Designing a minibinder against an Amycolatopsis STAS domain

The target is a STAS domain-containing protein from Amycolatopsis. Its site combines helical residues (L66, E67, A69, G70, R96, K97, L100, L101) with loop residues (L64, S65, G102, L103), placing leucines beside charged side chains.

Target sequence: MSTTTEPHDRGSRPAEFEAAGEVVRVRAPGDHLDARTAGQLVAPVAAAPPGATVVVDLSAVTHLSLEAAGTLMTLTRHCQAEGRTLRVAASDSARRKLALLGLDAVLPLQPPD

Starting binder, 79 residues: MSAEEEVRRAIRQILREADSPDDFARRLRRYLRRRLRARPGSFDLLEILFGLEPEYYKRFGPPPHEYREAMDEVFDELD

Predicted starting complex, target first:
């Protein structure tokens, strides 16, 4: 009976997900986060591997619109429903604005870094 | 009455009393500055503001002042 050996499967998950504590960073595209640019975060967050922690990196954001805050809430709710861990790394100014909106208790905020 | 209902009613009243979009923004900023100082972060302010968008347009009409951009300016000036 002949032995069949499969070659390396390039469709498999990339090896970088084997590191201790898989983390995927999704960086905001600039220093302003509005409805359009917050919408650009949706696909990368959704594409993160199951079980990975996704960090939405807003550390460079100095201006955050109300609609962008709503998008962050939507992303958070979707990740919670899918069992995906989401963190939001935000500057002091962005965290202050989110706190004024009442969102600091429900968004998974962390300082930059 | 919940804090969310209290704040929503207060903002709706400000909308009814305001003479113009600029007057509404000015009155709203003054109210929020006082209210959030007293008890910050106890209600979903974003939901309240977006929920009032139809009443804003009924009162002041559509363009040139989009409601959500006006509210961004209010929040940009709270600090």
């Amino acid at each position: 009976m002949s032995t069949t050996t499969e070659p390396h499967d390039r469709g498999s998950r990339p090896a970088e997900f084997e590191a201790a504590g898989e983390v995927v960073r999704v960086r905001a595209p600039g220093d302003h986060l509005d409805a359009r640019t917050a919408g650009q975060l949706v696909a990368p967050v959704a594409a993160a591997p199951p079980g990975a922690t996704v960090v939405v990196d807003l550390s460079a954001v100095t201006h955050l619109s109300l609609e962008a805050a709503g998008t962050l809430m939507t992303l958070t709710r979707h990740c919670q429903a899918e069992g995906r861990t989401l963190r939001v790394a935000a500057s002091d100014s962005a965290r202050r604005k989110l706190a004024l909106l009442g969102l600091d208790a429900v968004l998974p905020l962390q300082p930059p870094d | 009455m919940s804090a969310e209902e209290e704040v929503r009613r207060a903002i709706r009243q400000i909308l009814r009393e305001a003479d113009s979009p600029d007057d509404f923004a000015r009155r709203l900023r003054r109210y929020l500055r006082r209210r959030l100082r007293a008890r910050p972060g106890s209600f979903d302010l974003l939901e309240i503001l977006f929920g009032l968008e139809p009443e804003y347009y009924k009162r002041f009409g559509p363009p040139p002042h989009e409601y959500r951009e006006a509210m961004d300016e209010v929040f940009d000036e709270l600090d």

Nothing here is measured: every structure and binding outcome is a computed prediction. Each design is compared with the running best, initially the starting binder, and its mutations carry forward only if it replaces that binder. Mutated residues always belong to the binder, and the partners they contact to the target.

We begin with M71F. M71, in the binder's fourth helix, rests against the target's L66. Predicted binding under M71F is severely impaired. No reliable pose emerges, perhaps because a rigid ring cannot fit where flexible methionine does.

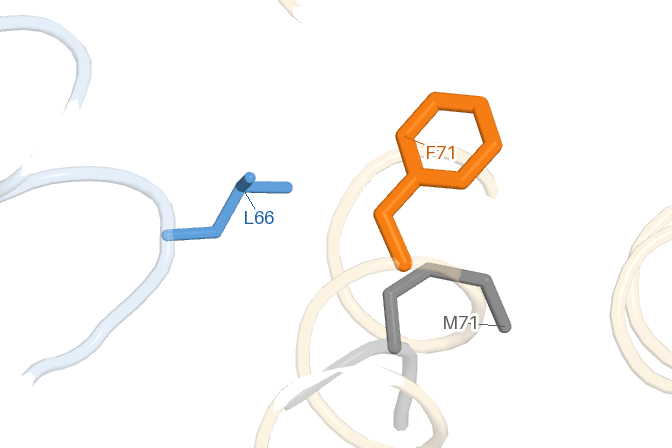
M71F beside the target's L66, with the old side chain gray, the new one orange and target residues blue. Each close-up shows one of several predicted models, with close polar atoms joined by dashes; the text follows the consensus of the predictions, so the two can differ.

D79A changes the binder's last residue, which only grazes L100. The binder is now predicted to bind more readily, and this becomes the running best. A79 lies against R96 and K97, while the binder's D72 gains a salt bridge to K97 and a hydrogen bond to H63. Alanine probably suits the hydrocarbon stems of the basic side chains better than aspartate does.

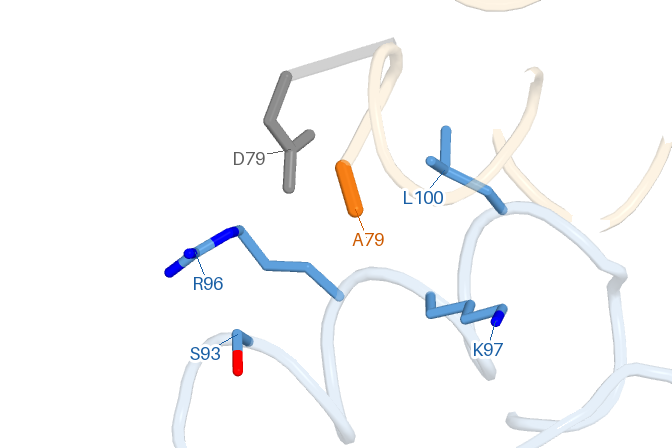
D79A, the old binder laid onto the new pose, with target residues S93, R96, K97 and L100.

G41R, D72F and D76Y come together. G41, in a loop, has no steady partner. D72 and D76, in the fourth helix, both bond with H63 and K97, and D72 also touches S65 and hydrogen-bonds to the L66 backbone. The computed outcome is a large loss, with no dependable pose. Removing both acids plausibly strands K97, though no one mutation can be blamed.

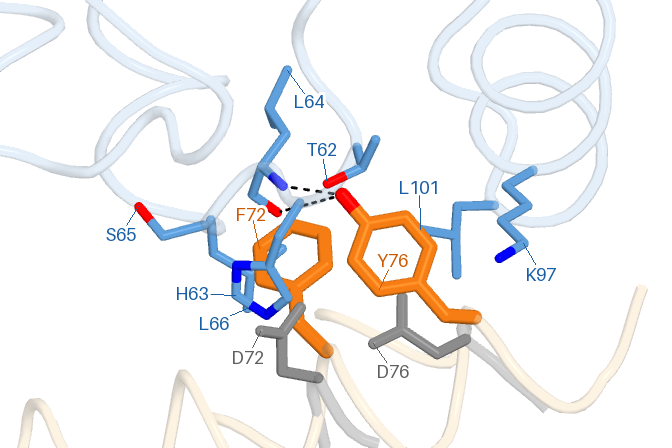
D72F and D76Y amid target residues T62 to L66, K97 and L101.

L46K alters a third-helix leucine nestled against L66, A69 and L103. Modelled binding is badly impaired. The binder finds no convincing placement, likely because burying a charge among nonpolar side chains is costly.

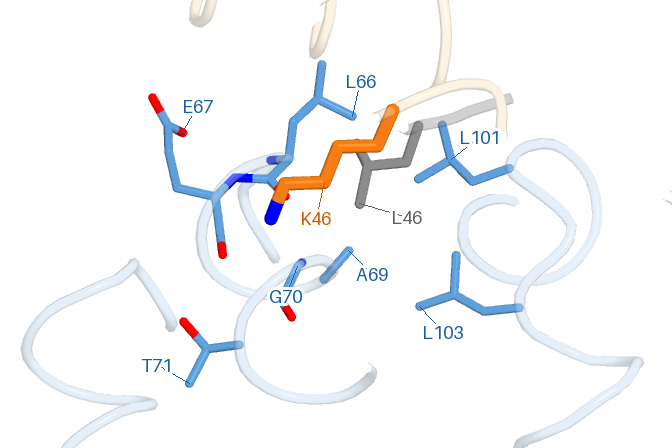
L46K laid onto the earlier design's pose, near target residues L66, A69, L101 and L103.

F50T replaces a third-helix ring that leans on L66 and E67. The binder is expected to bind far less readily. Its pose becomes uncertain; small, polar threonine may cover L66 poorly, and its branching near the backbone may unsettle the helix.

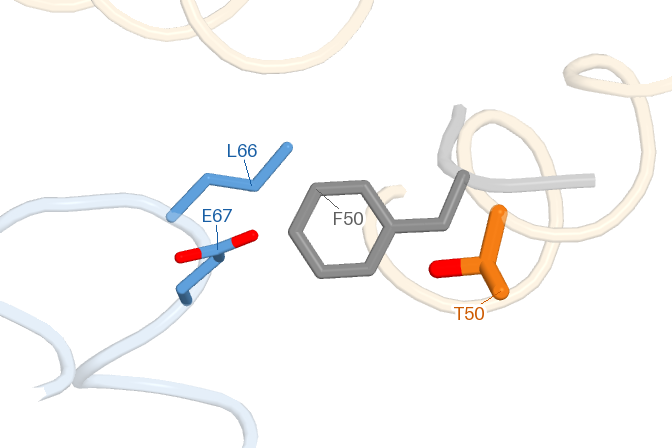
F50T with the target's L66 and E67.

D76Q changes an aspartate that hydrogen-bonds to H63 and forms a salt bridge with K97. The predicted result is a heavy loss, leaving no trustworthy pose. Glutamine can still hydrogen-bond but is neutral, which suggests that the charge is what matters.

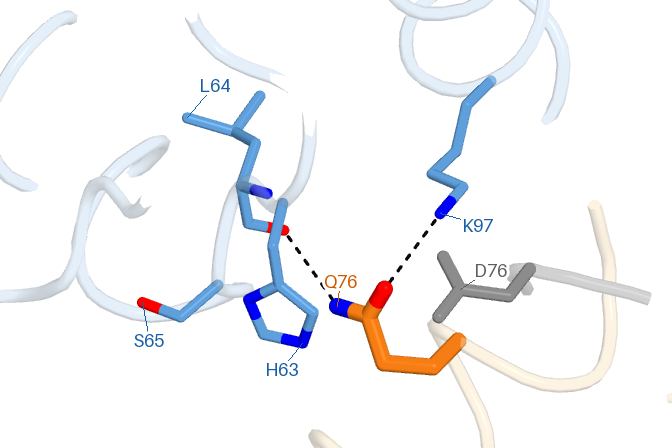
D76Q with target residues H63, L64, S65 and K97.

F75L concerns a fourth-helix ring touching L66, K97, L100 and L101. Predicted binding is improved, making this the running best. L75 gives up L66 but keeps the other partners, and the binder's D72 loses its bond to H63. Shorter reach does not obviously explain a gain, though leucine may fit with less crowding.

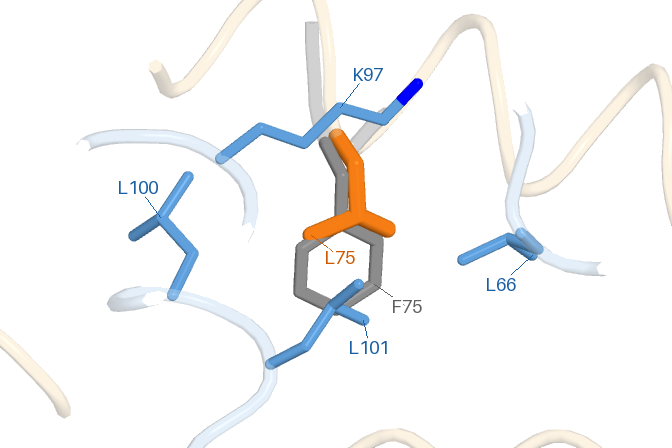
F75L with target residues L66, K97, L100 and L101.

F43L sits in a binder loop, where F43 just brushes L101 and G102. The binder is predicted to bind about as before, so the running best stands. L43 only skims these residues and L100, and small contact changes elsewhere bring no net benefit. The position seems peripheral.

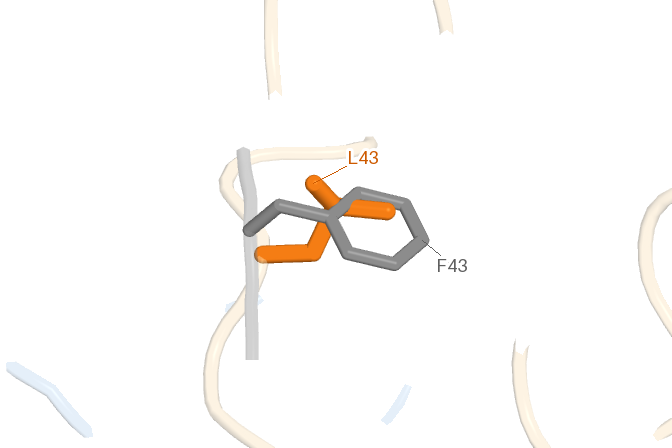
F43L, with no target residue close enough to draw.

L46V returns to position 46, where leucine now meets L66, A69 and L101 and makes a backbone hydrogen bond with L101. The computed outcome is a large loss. V46 touches L66, L101 and L103 but loses A69 and the backbone bond. Nonpolar character alone seems insufficient: valine is probably too short to fill the space.

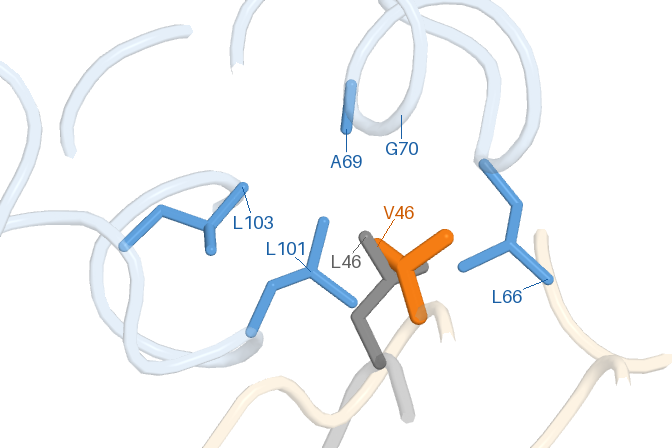
L46V with target residues L66, A69, G70, L101 and L103.

L46F enlarges that same leucine, set against L66, A69 and L101. Predicted binding is preserved, and the running best is unchanged. F46 retains those contacts and the backbone bond while reaching G70, M73 and L103. There appears to be room for a ring, but extra contact does not guarantee a gain.

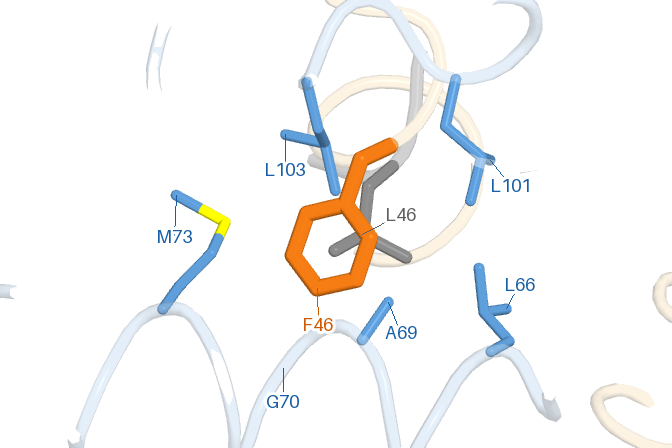
L46F with target residues L66, A69, G70, M73, L101 and L103.

L45Y changes the neighbouring leucine, which rests on L101 and shares a backbone hydrogen bond with it. The binder is expected to bind much less readily. Y45 keeps both interactions, but the binder's L46 loses its own backbone bond to L101, and its G41 gains one to L100. The bulkier side chain may nudge this segment out of alignment.

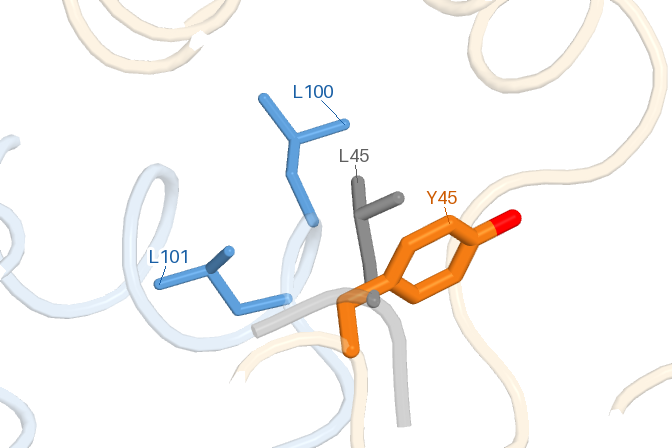
L45Y with the target's L100 and L101.

L46F, F50L and R68F are combined. Beforehand, L46 contacts L66, A69 and L101, F50 touches L66, and R68, in the fourth helix, lies against E67. The predicted outcome is a gain, and all three enter the running best. F46 adds G70 and L103, L50 has no steady partner, and F68 covers both L66 and E67. The new rings may take over from F50 around L66. Since L46F alone changes little, the benefit presumably needs at least one of the other mutations, but we cannot say which.

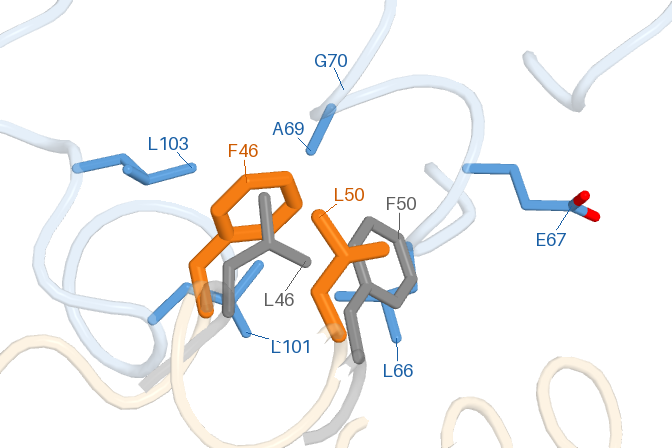
L46F and F50L with target residues L66, E67, A69, G70, L101 and L103.

D72T alters the aspartate that touches S65 and L66, hydrogen-bonds to the L66 backbone and pairs with K97. Modelled binding is sharply impaired. T72 keeps S65 and the hydrogen bond but loses the salt bridge and the packing against L66. The pose shifts, and the binder's L45 loses its backbone bond to L101. The charge probably helps hold the binder in position.

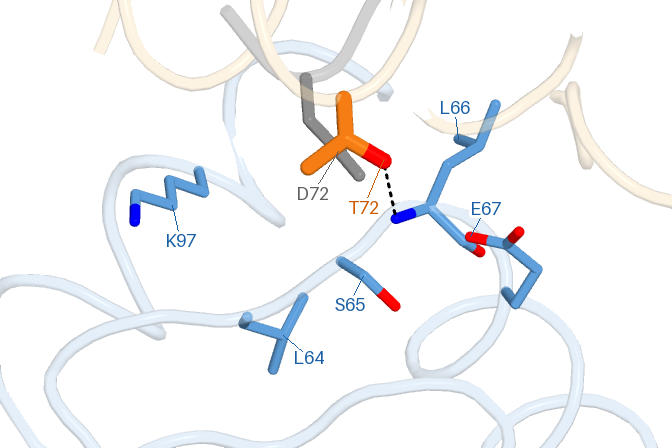
D72T with target residues L64 to E67 and K97.

Y56F removes a hydroxyl from a third-helix residue with no lasting target contact. The binder is predicted to bind much as before, and the mutation is not kept. F56 also stays clear of the target, which likely explains the indifference.

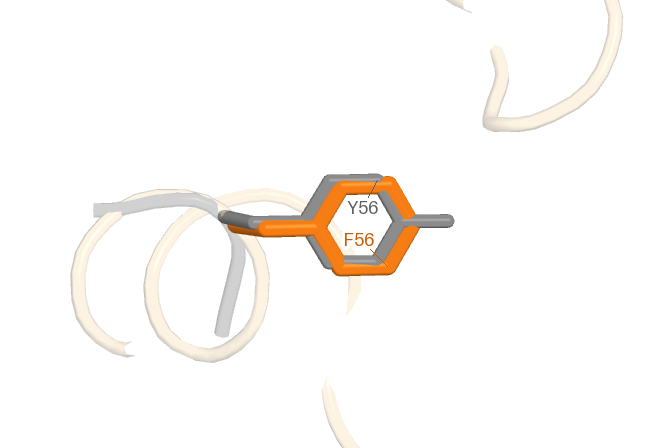
Y56F, with no target residue near enough to show.

L45F, D72L and L78A arrive together. L45 contacts L100 and L101, D72 engages S65, L66 and K97, and L78, in the fourth helix, rests on L100. The computed outcome is a large loss, without a credible pose. The causes cannot be separated, although a ring at 45 and an uncharged residue at 72 both echo earlier setbacks.

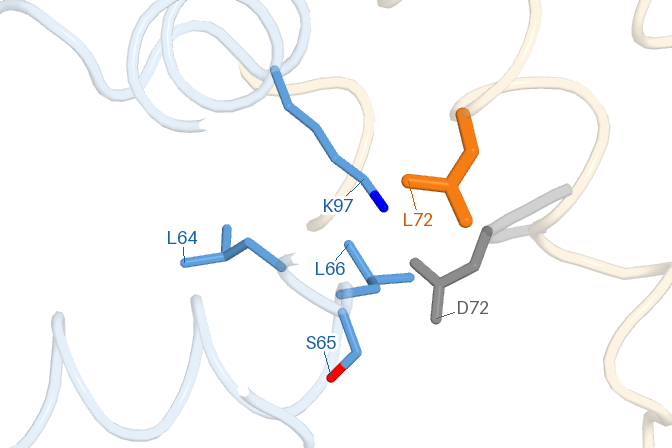
D72L laid onto the earlier design's pose, with target residues L64, S65, L66 and K97.

S42G changes a loop serine that lightly brushes G102. Predicted binding is preserved, so the running best stays. G42 has no steady partner, while the binder's L50 picks up L66. The serine apparently contributes little.

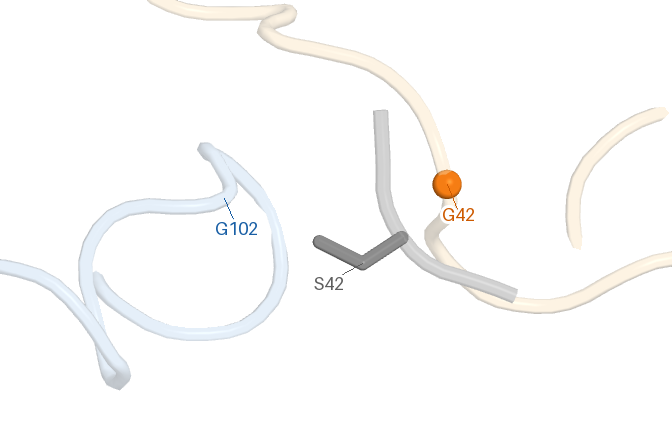
S42G beside the target's G102.

The overall best design carries L46F, F50L, R68F, F75L and D79A. It is predicted to bind far better than the starting binder, with a confidently modelled interface.

Final sequence: MSAEEEVRRAIRQILREADSPDDFARRLRRYLRRRLRARPGSFDLFEILLGLEPEYYKRFGPPPHEYFEAMDEVLDELA

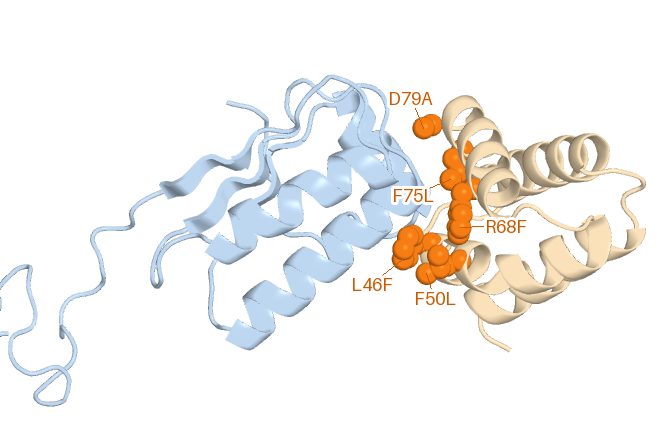
The final complex, with the target pale blue, the binder pale orange and side chains that differ from the start as orange spheres.

The predictions favor a binder that covers the target's leucines with well-fitted nonpolar side chains and meets its K97 with negative charge. On the binder, they favor leucine at 45 and leucine or phenylalanine at 46, both making backbone hydrogen bonds to the target's L101. Leucine at 75 and alanine at 79 suit the target surface around K97, with the binder's L78 resting on the target's L100. Phenylalanine at 68 covers the target's L66 and E67, though it is supported only together with F46 and L50. Aspartates at 72 and 76 supply the salt bridges.

The changes to avoid are removing either of those charges, lysine or valine at 46, tyrosine at 45, threonine at 50 and phenylalanine at 71. The mutations tried at binder positions 42, 43 and 56 make little predicted difference.